Interface mutations in an antibody Fv designed against a Weeksellaceae thioredoxin

Target thioredoxin: MDLLEKIQSDKFYLIDFYAAWCAPCKMQVEILDDLQTKLPNHVEIIKIDVDLDKLNTIQFDAMYQVQGVPTLMLFHQGKLLWKHYGVKFGDDLLTIINQHVNN

Starting Fv: VH: EVQLLESGGGLVQPGGSLRLSCAASGFTFSKYTMYWVRQAPGKGLEWVSSINPVDGDTYYADSVKGRFTISRDNSKNTLYLQMNSLRAEDTAVYYCARRDYSPSSLEADYWGQGTLVTVSS VL: DIQMTQSPSSLSASVGDRVTITCRASQSVSFYLNWYQQKPGKAPKLLIYAADILDSGVPSRFSGSGSGTDFTLTISSLQPEDFATYYCQQFKYYPHTFGQGTKLEIK

The site comprised the target's helical stretch from K54 to Y64 and its nearby N-terminus. In the starting design, the light chain covered target K54, L55, I58 and D61, CDR-H2 met the end of that stretch, and CDR-H3 reached across to target D2 and E5. Numbering is sequential along each chain. Binder residues are labelled heavy or light, and all others belong to the target. Every structure and binding outcome was computed, and none was measured.

The first variant, heavy N52H with heavy S104T, showed a large decline in predicted affinity from the starting design. Heavy N52 had hydrogen-bonded to the A62 backbone, and heavy S104 to D2 and E5. Larger side chains may have fitted these polar contacts poorly, but the variant could not be placed reliably on the target. The starting sequence remained the working design.

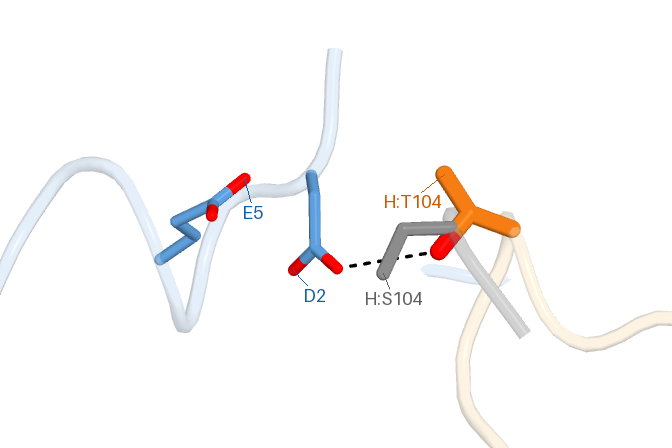
Heavy S104T near target D2 and E5, with the old side chain gray, the new one orange and target residues blue. Dashes in these pictures mark polar contacts in a single prediction; the discussion ignores those that don't recur across predictions.

Given heavy Y59R and light F31Y, predicted binding rose. In CDR-L1, light Y31 kept the ring's packing against K54 and I58, and added both packing against V50 and a hydrogen bond to its backbone. Heavy Y59 had only grazed Q65, and the arginine made no lasting contact. The new hydroxyl was thus the likelier cause, although neither mutation was tested alone. Both entered the working design.

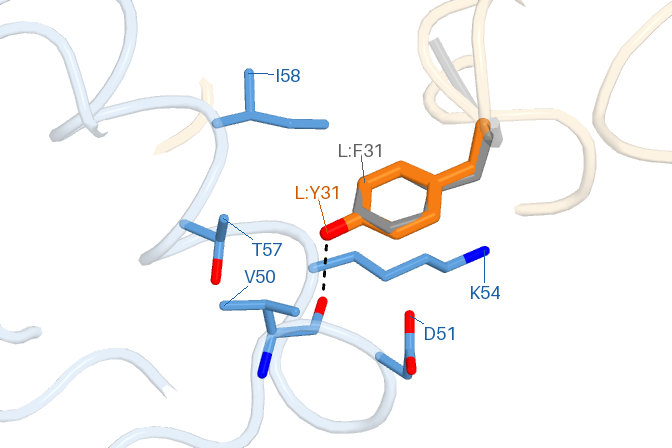
Light F31Y near target V50, K54 and I58.

In silico, the affinity of the heavy T33L, heavy R99F variant improved greatly over the working design. In CDR-H3, heavy R99 had made no stable target contact, whereas phenylalanine lay against I58 and A62, a nonpolar patch suited to an uncharged ring. Heavy position 33 in CDR-H1 still only brushed A62, and heavy P53 gained contact with M63. Better hydrophobic burial plausibly explained the pair's effect, and both mutations were kept.

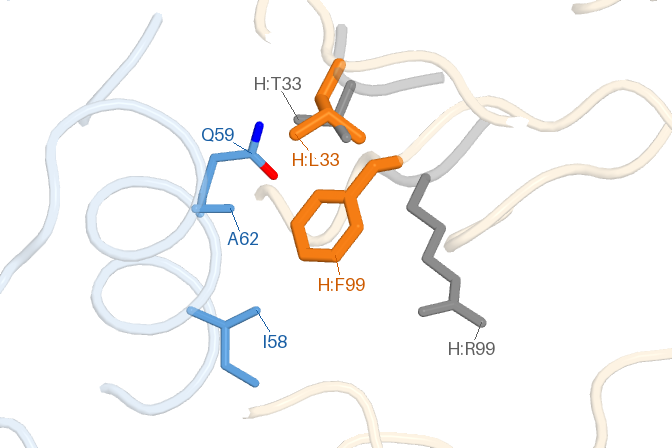
Heavy R99F and heavy T33L near target I58, Q59 and A62.

For heavy F99W with heavy Y101R, the prediction was a decline in affinity. The tryptophan kept I58 and A62 and also reached Q59, while the arginine preserved the I58 packing and the main-chain hydrogen bond to Q59. Heavy S102 even gained a hydrogen bond to D2. The contacts did not explain the decline, and the pair was dropped.

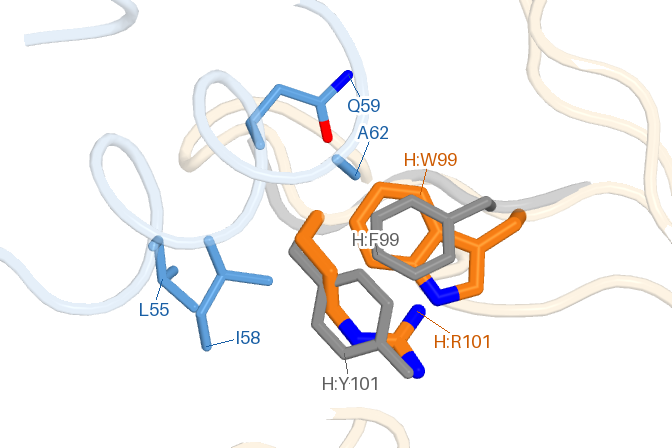
Heavy F99W and heavy Y101R near target L55, I58, Q59 and A62.

With heavy P53W, heavy Y101F and light I53R, modelled binding dropped sharply. Each position kept its partners, but the main-chain hydrogen bond from light A50 to K54 disappeared. Light R53 put a positive charge against nonpolar L55 and next to K54, which may have disturbed CDR-L2. The heavy mutations could also have contributed, and none was retained.

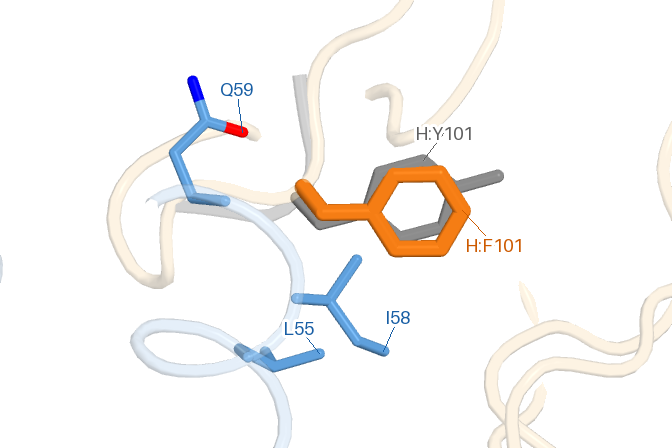
Heavy Y101F near target L55, I58 and Q59.

The variant combining heavy V54M, light Y32W and light A50Q had far lower computed affinity and was discarded. Heavy V54 had rested on M63 and Y64, light Y32 had engaged I58 and D61, and the light A50 backbone had bonded to K54. Every replacement was larger, so crowding was plausible, but no dependable model of the complex emerged to confirm it.

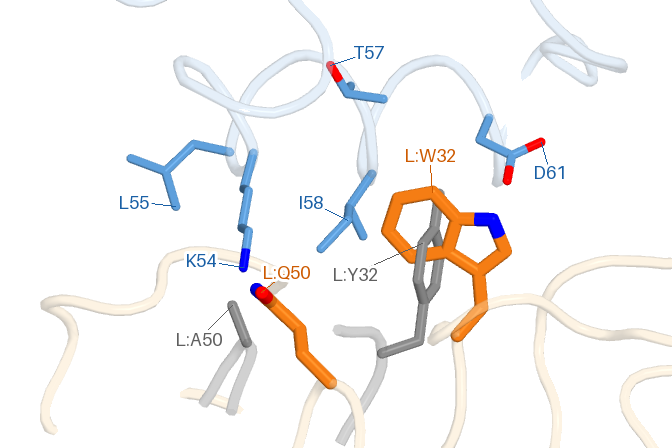
Light Y32W and light A50Q near target K54, L55, I58 and D61.

Heavy P53L, light Y32F and light D52E together brought a large decline in predicted affinity and were not kept. They replaced the rigid proline against M63, removed the hydroxyl suited to bonding with D61, and lengthened the acid that had formed a salt bridge with K54. The variant's placement was uncertain, so its new contacts were unknown.

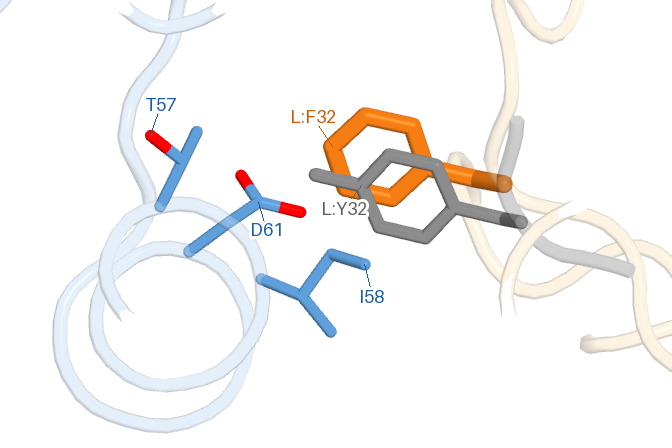
Light Y32F near target T57, I58 and D61.

Given heavy P103L and light Y31W, expected binding fell steeply. Heavy P103 had nestled against D2, L55 and N56 and may have stiffened CDR-H3. Tryptophan at light position 31 added bulk and lacked the hydroxyl for the V50 backbone. No trustworthy binding geometry was obtained, and the working design stood.

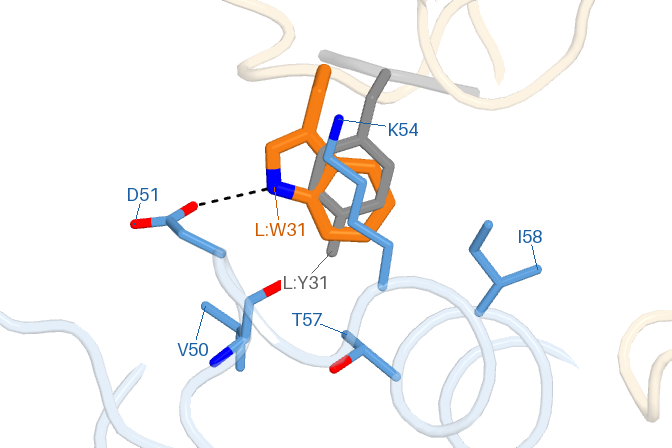
Light Y31W near target V50, K54 and I58.

In silico, the affinity of the heavy F99V, heavy P103N variant declined greatly. Valine was probably too short to cover I58 and A62 as the ring had, and asparagine offered a flexible, polar substitute for the proline against L55. These remained inferences because the complex was not predicted with confidence. Neither mutation was adopted.

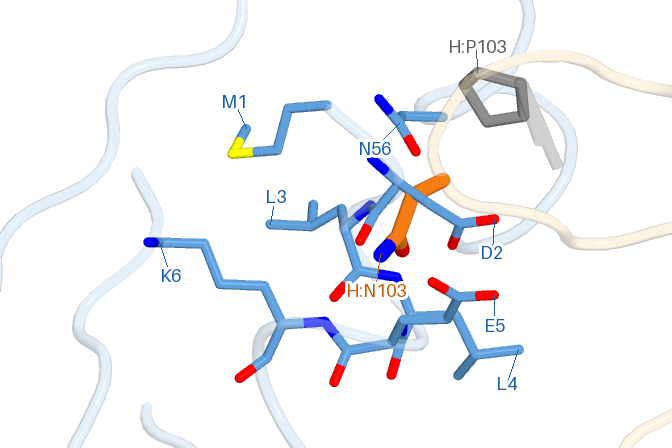
Heavy P103N, laid onto the earlier design's pose, near target M1, D2, E5 and N56.

For heavy Y32I, heavy P53R and light Y31H, the prediction was a large loss of affinity. Heavy I32 in CDR-H1 lost the tyrosine's contact with L4, and light H31 kept K54 but lost V50 and I58. Heavy R53 stayed on M63 and added hydrogen bonds to Y64 and the G78 backbone. However, heavy N52 lost its bond to A62, and heavy V54 left M63 and Y64. The new bonds apparently did not offset the losses, and the variant was set aside.

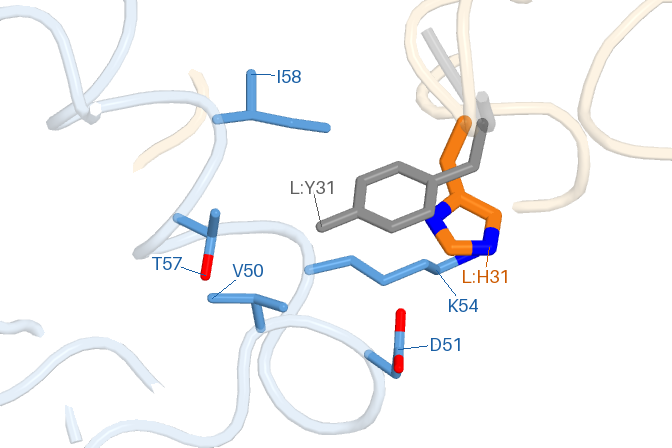
Light Y31H near target V50, K54 and I58.

With heavy L106K, light L33F and light D55N, predicted binding rose. These positions, in CDR-H3, CDR-L1 and CDR-L2 respectively, had no persistent target contact before or after. The contacts therefore gave no explanation, though altered loop support or charge was possible. All three joined the working design.

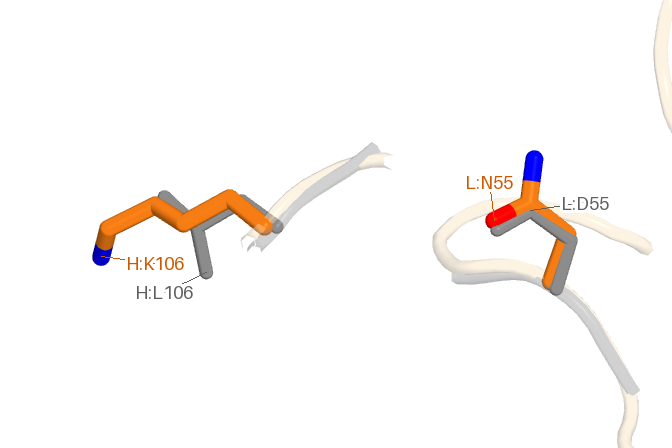
Heavy L106K and light D55N, with no target residue close enough to be drawn.

The heavy N52M, heavy D100Q variant fell far below the working design in computed affinity and was rejected. Heavy N52 had hydrogen-bonded to the backbone of A62 and M63, which methionine, lacking a side-chain donor, only skimmed. Heavy V54 also lost M63. Heavy position 100 remained marginal to Q59, while heavy S102 gained a main-chain bond to it, so the damage more likely lay in CDR-H2.

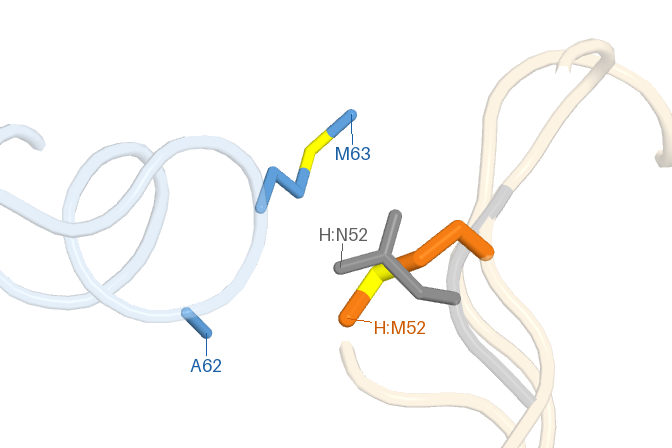
Heavy N52M near target A62 and M63.

Light I53F, light F91V and light K92R produced a large decline in modelled affinity. Light F53 reached K54 as well as L55, but light A50 lost its bond to K54. In CDR-L3, the smaller light V91 no longer met I58, and light R92 did not maintain the salt bridge with D61 despite keeping the charge. Any of these losses could have mattered, and the working design was unchanged.

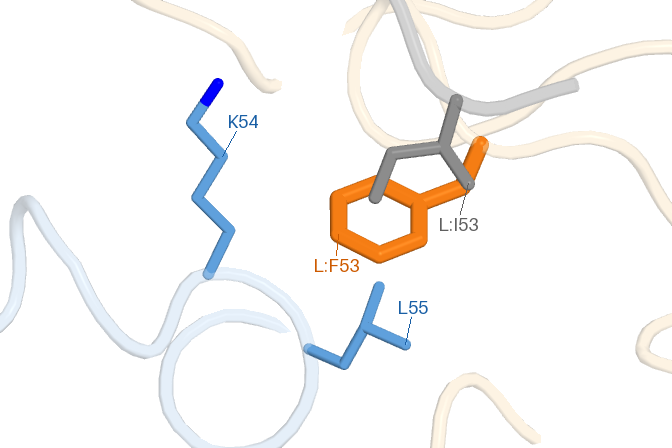
Light I53F near target K54 and L55.

Given heavy N52F and heavy V54Y, predicted binding dropped sharply. Heavy F52 traded hydrogen bonds to the target backbone for packing against M63, and heavy Y54 touched Y64 but no longer M63. This end of the helix appeared to suit a small polar donor and a compact hydrophobe better than a pair of rings. Neither was carried forward.

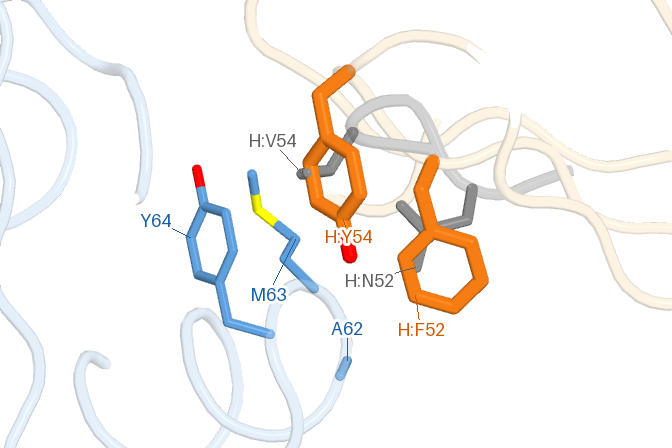
Heavy V54Y and heavy N52F near target A62, M63 and Y64.

In silico, the affinity of the heavy F99R, light Y31F variant declined relative to the working design. Restoring these starting residues removed the packing of heavy position 99 on I58 and A62, along with the contacts of light position 31 with V50. This supported their joint value without separating them, and the reversions were not kept.

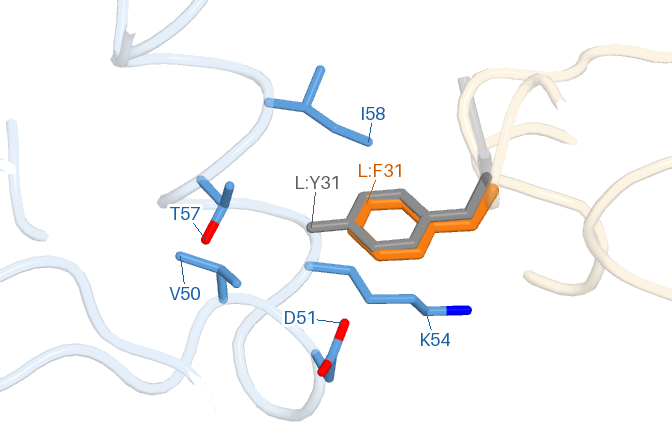
Light Y31F near target V50, K54 and I58.

For heavy F99W with heavy D100L, the prediction was a large decline in affinity. Leucine packed against I58 and Q59, where aspartate had hardly reached Q59, but the tryptophan retained only A62. Heavy Y101 lost I58 and Q59, and heavy P103 lost N56, suggesting that CDR-H3 had shifted. The variant was discarded.

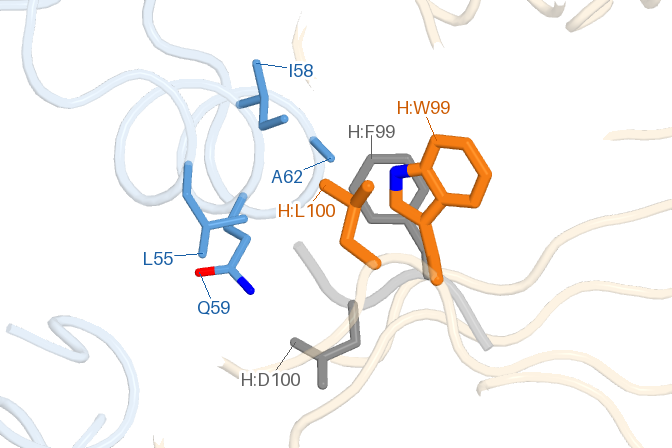
Heavy F99W and heavy D100L near target L55, I58, Q59 and A62.

The best design carried the heavy mutations T33L, Y59R, R99F and L106K and the light mutations F31Y, L33F and D55N. Its interface was modelled with confidence, and its predicted binding was far better than that of the starting design.

Final Fv: VH: EVQLLESGGGLVQPGGSLRLSCAASGFTFSKYLMYWVRQAPGKGLEWVSSINPVDGDTRYADSVKGRFTISRDNSKNTLYLQMNSLRAEDTAVYYCARFDYSPSSKEADYWGQGTLVTVSS VL: DIQMTQSPSSLSASVGDRVTITCRASQSVSYYFNWYQQKPGKAPKLLIYAADILNSGVPSRFSGSGSGTDFTLTISSLQPEDFATYYCQQFKYYPHTFGQGTKLEIK

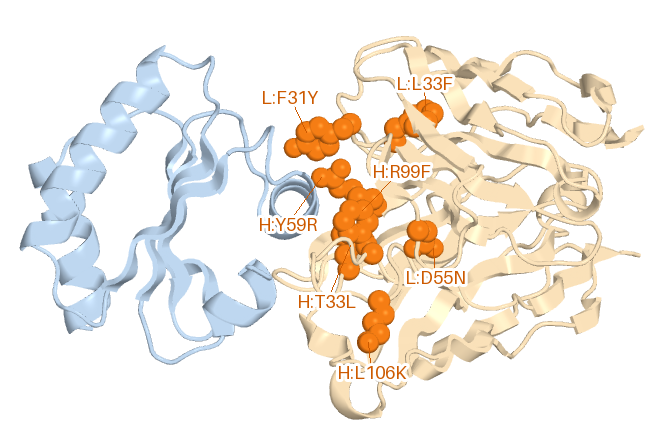
The final complex, with the target pale blue, the binder pale orange and side chains that differ from the start shown as orange spheres.

Overall, the predictions favored aromatic side chains around target I58: heavy F99, heavy Y101, light Y31, light Y32 and light F91. The two light tyrosines also supplied hydrogen bonds, to the V50 backbone and D61 respectively. Light Y49 and light I53 covered L55, while the acidic light D52 and small light A50 met K54, and the basic light K92 paired with D61. At the edges, the favored residues were compact: heavy N52 as a donor to the target backbone, heavy P53 and heavy V54 against M63, and heavy P103 and heavy S104 at the N-terminus.

The predictions disfavored variants that enlarged these compact residues, replaced the rings around I58, or altered the salt-bridge partners even with charge conserved. Added contacts did not rescue variants that lost established ones. Because every variant combined mutations, these preferences were firmer for groups of positions than for any one alone.